# Nanobody replacements against a Gemmatimonadota thioredoxin family protein

Target, a thioredoxin family protein from a Gemmatimonadota bacterium: MKRAIELVYFEGCPHAIVARERVAEAMRSCGLQEEWTEWDLMDAKTPDWAKRFGSPTVLVDGEDVTGAGPGASAMACRADGAPSTSVIVKALVDW

Starting nanobody (numbered sequentially along the chain): QVQLVESGGGLVQPGRSLRLSCAASGYTISKYVMAWYRQAPGKQRELVASILVTGETKYADSVKGRFTISRDNGKNTVYLQMNSLKPEDTAVYYCNVVFEDYWGQGTQVTVSS

Computed backbone of the complex, before any changes:
């Protein structure tokens, strides 16, 4: 099954670039096209549900790959940084 | 360009073992999540086993404890050791990068008395 991959971020967060690179690497290792949805937390058009997450958050099928729930770091640059490529891969191939 | 060639299938009696091989060319298999799938006649292709870049493995419940996926990066080859074979394991077996959508010929495994 195809996975819905989403990246929640804002430009001022230094970890967002690292997260983007790791999402691309994870998808490449799985044979997936390197295409995902991005939600800029500073964009007025970003849906309210995404604003419950911090930057960066990688979602696979709507779930944070780290297992953290929404609200813990809402609208913040996350102190735990970007998820590792390995964590993203495990979420993509969870069968 | 990129090819994955499955081999090692055959006709065996229940309870016996087979080892399947998947030789890759044009890939470096250590960079990819590799998987074995199988397809029995009239059924959908199903994921049997996967091996992550880290070496971590996962199996379908129907084969746990009987099948082992492994790889040899020096030979650029993925293996599936199939022990305690059952008639229900009868299928064409394919290897691939886990989410790639094109397929080779596979290798036929038939488990019959």
């Amino acid at each position: 099954m195809k996975r819905a991959i989403e990246l929640v971020y804002f430009e001022g967060c230094p970890h967002a670039i690292v997260a983007r690179e790791r999402v691309a690497e994870a998808m490449r290792s799985c044979g997936l096209q390197e295409e995902w949805t991005e939600w800029d937390l500073m964009d007025a058009k970003t849906p309210d549900w995404a604003k419950r997450f911090g930057s960066p958050t990688v979602l696979v099928d709507g779930e944070d790959v780290t297992g953290a729930g929404p609200g813990a770091s809402a609208m913040a640059c996350r102190a735990d940084g970007a998820p590792s490529t390995s964590v993203i891969v495990k979420a993509l191939v969870d069968w | 360009q990129v090819q994955l060639v499955e081999s090692g299938g055959g006709l065996v009696q229940p309870g016996r073992s087979l080892r399947l091989s998947c030789a890759a060319s044009g890939y470096t298999i250590s960079k990819y999540v590799m998987a074995w799938y199988r397809q029995a006649p009239g059924k959908q292709r199903e994921l049997v086993a996967s091996i992550l870049v880290t070496g971590e493995t996962k199996y379908a419940d129907s084969v746990k404890g009987r099948f082992t996926i492994s790889r040899d990066n020096g030979k650029n080859t993925v293996y599936l050791q199939m022990n305690s074979l059952k008639p229900e394991d009868t299928a064409v077996y394919y290897c691939n990068v886990v989410f790639e959508d094109y397929w080779g010929q596979g290798t036929q495994v038939t488990v019959s008395s």

All structures and outcomes here were computed, and none was measured experimentally.

## Loop contacts and the target's Lys90

Trial 1 introduced p.Phe99Ile in CDR3, and the interface was predicted to bind far worse than in the parent, the best design so far. Phe99 had formed a backbone hydrogen bond with target Cys30 and nestled against Cys30, Leu32, Leu92 and Val93. The variant could not be placed reliably, suggesting that isoleucine filled this hydrophobic patch less well than a flat ring.

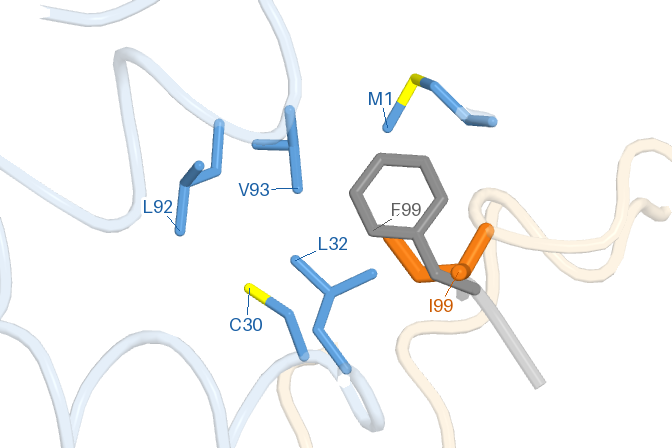
Replacement p.Phe99Ile, with the old side chain gray, the new one orange, and target Met1, Cys30, Leu32, Leu92 and Val93 blue. Throughout, dashed lines are the polar contacts of just the one model drawn; only those that persist from model to model count as bonds in the text.

In trial 2, the affinity of the CDR1 variant p.Lys31Asp was estimated to be far below the parent's. Lys31 had only grazed target Ser29, which did not explain why reversing its charge left no dependable pose.

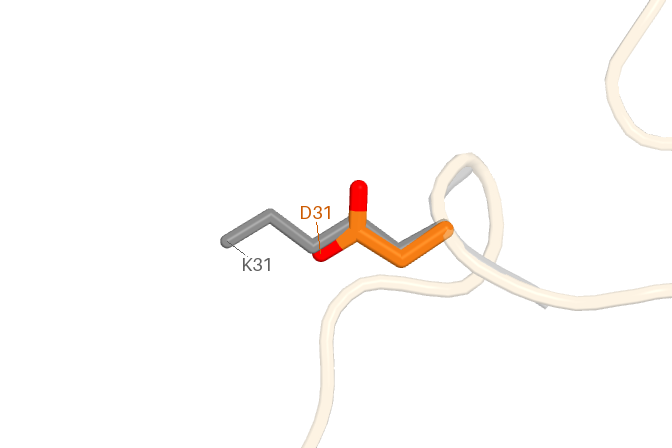
Replacement p.Lys31Asp on the parent's pose, with no target residue near enough to draw.

In trial 3, p.Lys58Leu in CDR2 was predicted to give about as good a binder as the parent, which was retained. Leucine gave up a salt bridge to target Asp94 and a hydrogen bond to the Trp95 backbone, resting against Lys90 and Trp95. As the pose shifted, binder Tyr32 and Val33 left target Ser29, binder Leu52 and Val53 engaged it, and Glu56 lost its salt bridge to target Lys90. These gains and losses apparently balanced.

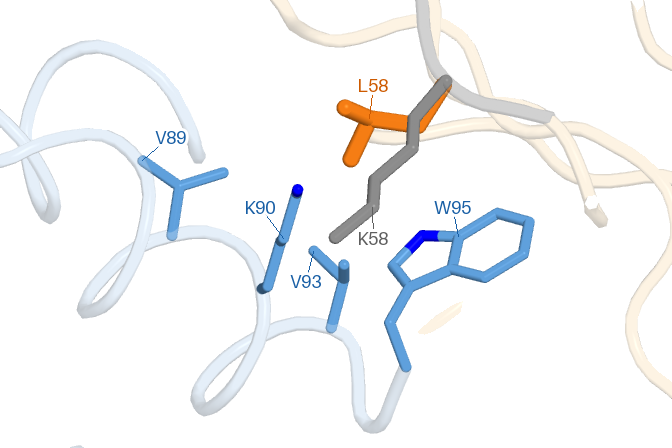
Replacement p.Lys58Leu in the new pose, beside target Val89, Lys90, Val93 and Trp95.

For trial 4, p.Glu56Gln in CDR2, the modelled interface bound much worse. Glu56 had paired with target Lys90, and the neutral amide yielded no trustworthy pose. Losing that salt bridge was at most a partial explanation, since trial 3 had tolerated its absence.

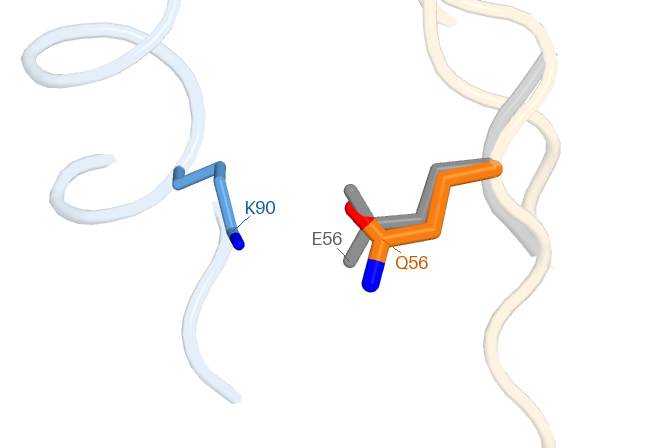
Replacement p.Glu56Gln on the parent's pose, near target Lys90.

Trial 5, p.Phe99Asp, had an estimated affinity far lower than the parent's. No reliable complex emerged, plausibly because a small carboxylate could not cover target Leu32, Leu92 and Val93 and would be costly to bury there.

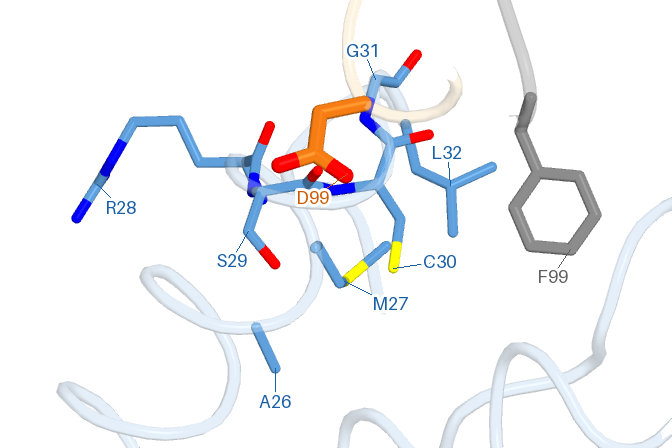
Replacement p.Phe99Asp on the parent's pose, beside target Ala26 through Leu32.

In trial 6, p.Glu56Asp was predicted to be much the weaker binder. It kept the charge facing target Lys90 on a shorter side chain, yet its placement was uncertain. Charge alone therefore seemed insufficient, and glutamate's reach may also have mattered in this parent.

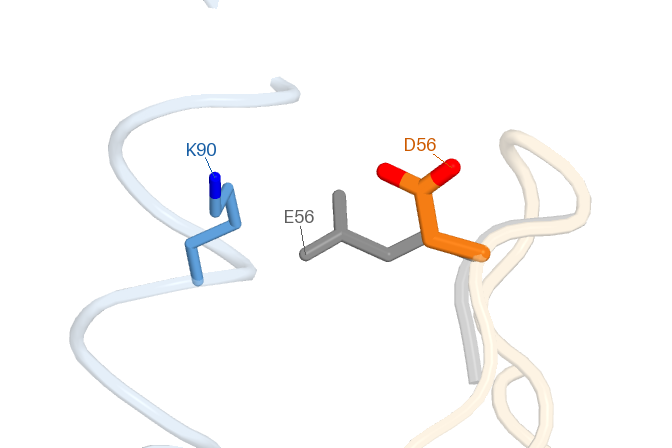
Replacement p.Glu56Asp on the parent's pose, near target Lys90.

## Around the target's Ser29 and Cys30

With p.Tyr32Gly in CDR1, trial 7, the interface was predicted to bind better, and this variant became the parent. Tyr32 had leaned on target Ser29, whereas glycine just brushed Cys30. The pose shifted, bringing binder Leu52 and Val53 against Ser29, and Val53 took over the backbone hydrogen bond from Val33. The salt bridges from binder Glu56 and Lys58 disappeared. Removing the ring may have let CDR2 settle against the helix, although a similar shift in trial 3 had brought no gain.

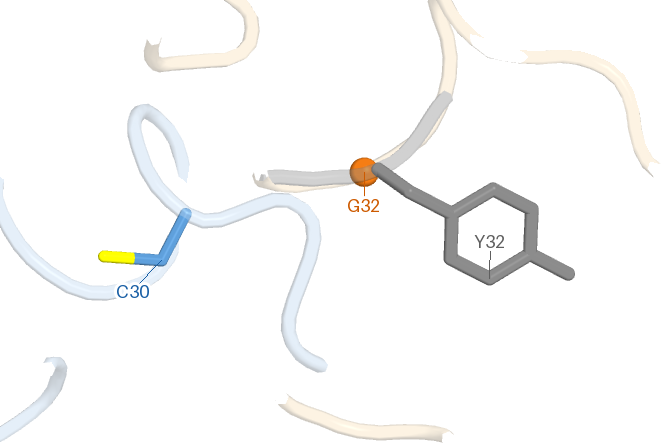
Replacement p.Tyr32Gly in the new pose, near target Cys30.

Trial 8, p.Leu52Val in CDR2, gave an estimated affinity far below that of the new parent. Leucine had spanned target Ser29 and Val89, but valine reached only Ser29, and binder Phe99 lost contact with target Arg3. The side chain was probably too short to bridge the two helices.

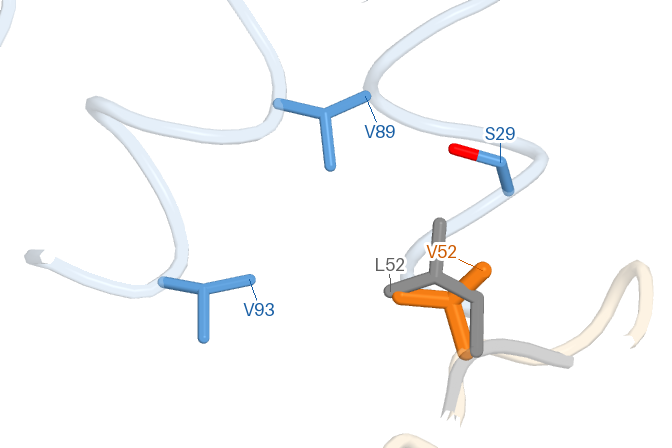
Replacement p.Leu52Val beside target Ser29, Val89 and Val93.

Against the parent, the CDR1 variant p.Val33Leu of trial 9 was predicted to be a far weaker binder. Valine had sat against target Cys30, and with leucine no credible pose was found. The added bulk may have crowded a snug site.

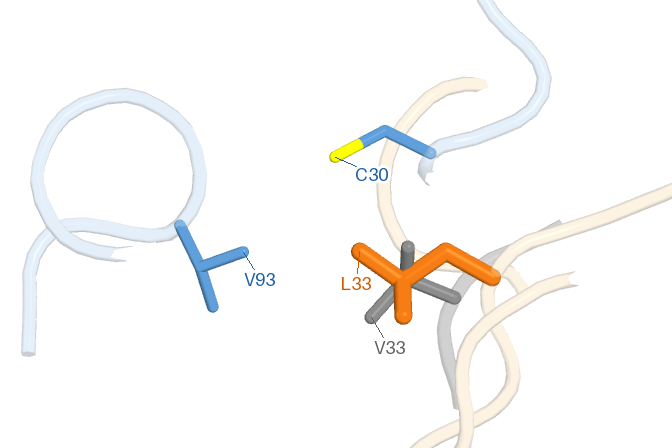
Replacement p.Val33Leu beside target Cys30 and Val93.

## CDR3 and the target's N-terminus

For trial 10, p.Phe99Val, the computed interface bound far worse. In this parent, Phe99 made a backbone hydrogen bond with target Met1 and touched Arg3, Cys30, Leu32, Leu92 and Val93. The valine variant had no dependable placement, consistent with too little side chain to cover that surface.

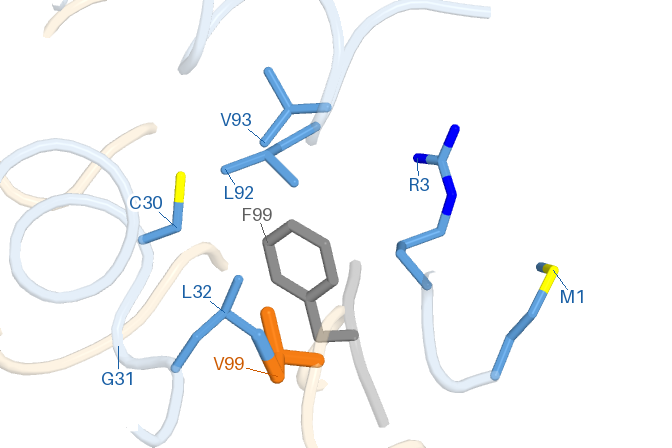
Replacement p.Phe99Val among target Met1, Arg3, Cys30, Gly31, Leu32, Leu92 and Val93.

In trial 11, the affinity of p.Phe99Trp was estimated to be much lower than the parent's. Tryptophan kept the aromatic character but gave no reliable pose. With the isoleucine, aspartate and valine results, this suggested that the patch around target Leu32 and Leu92 selected for phenylalanine's size and shape.

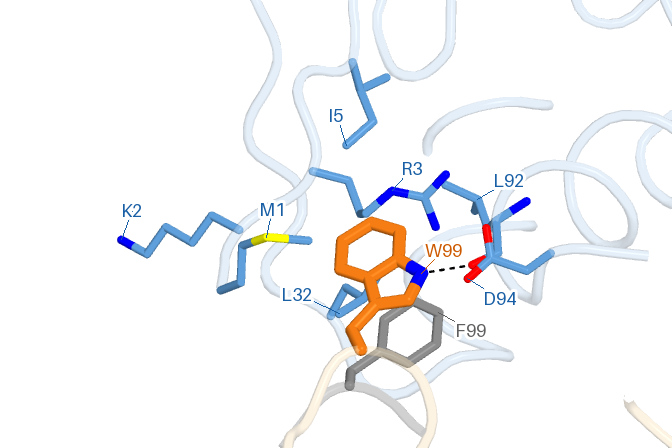
Replacement p.Phe99Trp near target Met1, Lys2, Arg3, Ile5, Leu32, Leu92 and Asp94.

Trial 12, p.Asp101Ser in CDR3, was predicted to be about as good a binder as the parent and was not carried forward. Aspartate had scarcely reached target Met1, while serine hydrogen-bonded to its backbone. A like-charge approach between binder Lys58 and target Lys90 also vanished. A bond to a potentially mobile chain end may have been worth little.

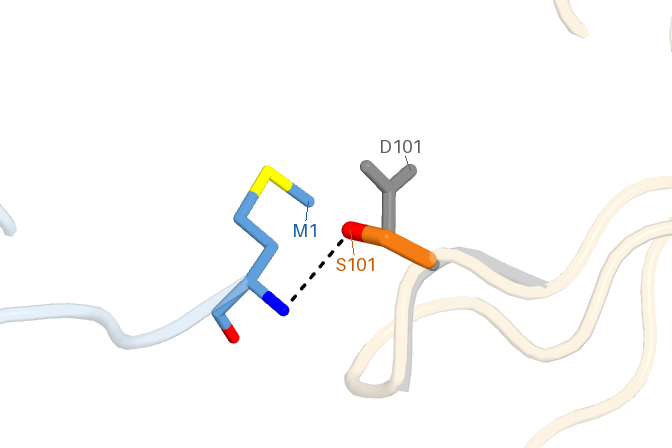
Replacement p.Asp101Ser beside target Met1.

## CDR1 and CDR2 along the target's helices

With p.Lys58Asp, trial 13, the interface was predicted to bind better, and the variant became the parent. Lys58 had lain against target Trp95 and Lys90, putting positive charges close together. Aspartate kept the Trp95 contact and formed a salt bridge with Lys90, while binder Val98 gained contact with target Val93. Turning repulsion into attraction was the likely benefit.

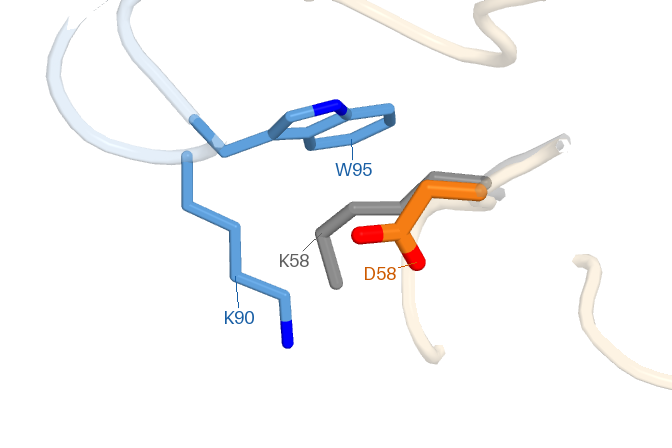
Replacement p.Lys58Asp beside target Lys90 and Trp95.

In trial 14, the estimated affinity of p.Leu52Ile was close to the parent's, so leucine stayed. Unlike valine, isoleucine still touched both target Ser29 and Val89, suggesting that reach mattered more than branching. Contact with target Val93 passed from binder Val98 to Val33.

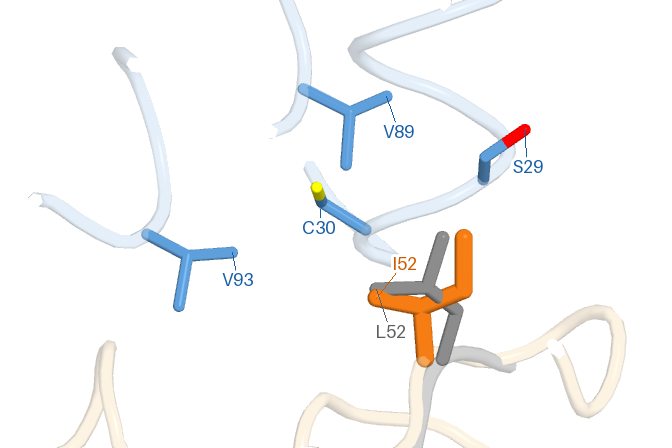
Replacement p.Leu52Ile beside target Ser29, Cys30, Val89 and Val93.

Trial 15, p.Asp58Glu, was predicted to give a roughly equal binder, and aspartate was retained. Glutamate lay against target Lys90 and Trp95 without forming the salt bridge. An acid in place of lysine thus seemed to count for more than that particular bond.

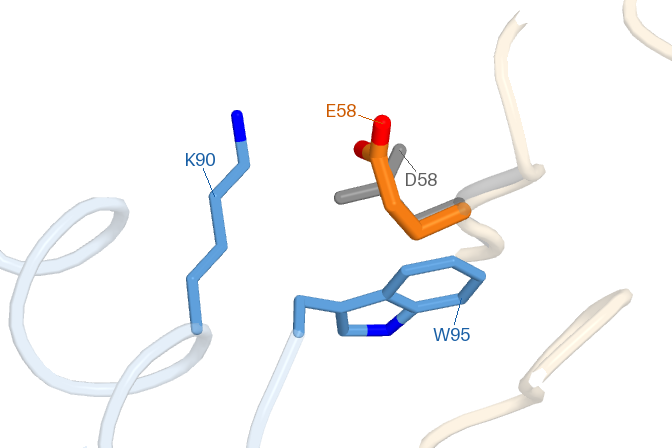
Replacement p.Asp58Glu beside target Lys90 and Trp95.

For trial 16, p.Val33Ile, the modelled interface bound far worse. The residue traded its contact with target Cys30 for one with Val93, which binder Val98 no longer touched. As with leucine, a single extra carbon appeared to be more than the site could comfortably hold.

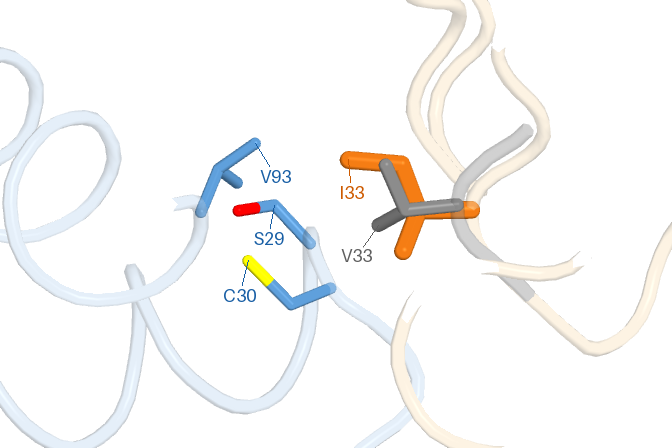
Replacement p.Val33Ile beside target Ser29, Cys30 and Val93.

In trial 17, the affinity of p.Val33Gly was estimated to be lower than the parent's. Glycine exchanged side-chain contact with target Cys30 for a backbone hydrogen bond, and the pose shifted. Binder Leu47 moved from target Trp95 to Val93, and Ser50 lost its contact and hydrogen bond with Trp95. Binder Tyr37 now touched Trp95 and bonded to the Val93 backbone, apparently without compensating fully. Valine may have served as a spacer that set the pose.

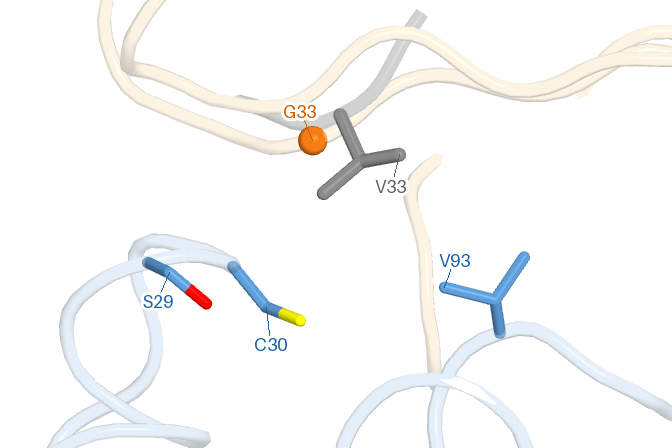
Replacement p.Val33Gly beside target Ser29, Cys30 and Val93.

In trial 18, p.Thr54Tyr in CDR2 was predicted to bind about as well as the parent and was not adopted. Tyrosine kept threonine's contact with target Ser29 and added Arg28, while binder Val98 lost Val93. This position seemed to have room for a ring but little to gain from one.

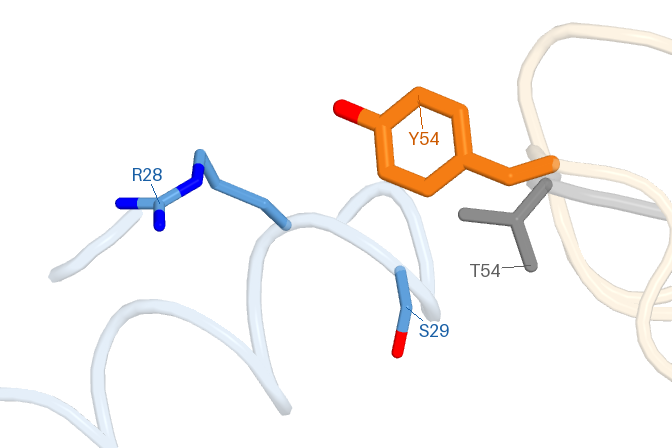
Replacement p.Thr54Tyr beside target Arg28 and Ser29.

## The interface as a whole

The best design carried p.Tyr32Gly and p.Lys58Asp. It had a confidently modelled interface and was predicted to bind far better than the starting nanobody.

Final sequence: QVQLVESGGGLVQPGRSLRLSCAASGYTISKGVMAWYRQAPGKQRELVASILVTGETDYADSVKGRFTISRDNGKNTVYLQMNSLKPEDTAVYYCNVVFEDYWGQGTQVTVSS

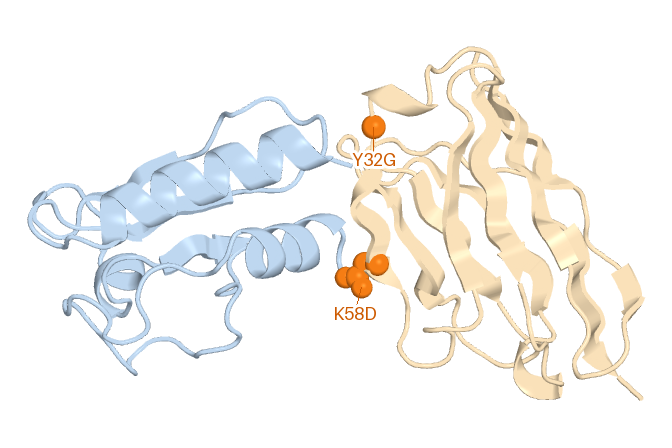
The final complex, with the target pale blue, the binder pale orange and the changed side chains as orange spheres.

The predictions favored closely fitted hydrophobic residues against this target. Binder position 99 needed phenylalanine over target Cys30, Leu32, Leu92 and Val93, and position 33 did best with valine against Cys30. Position 52 needed the reach of leucine or isoleucine to span target Ser29 and Val89. Glycine was favored over tyrosine at binder position 32, in a pose where Val53 formed a backbone hydrogen bond with target Ser29. Target Trp95 was held by binder Leu47, Ser50 and position 58, where aspartate or glutamate suited the neighboring target Lys90.

The predictions argued against resizing binder residues 33 or 99, shortening residue 52, and placing a positive charge beside target Lys90. In the starting design, they also disfavored aspartate at binder position 31 and glutamine or aspartate at 56. Extra contacts at the edges, with target Met1 or Arg28, brought no predicted gain.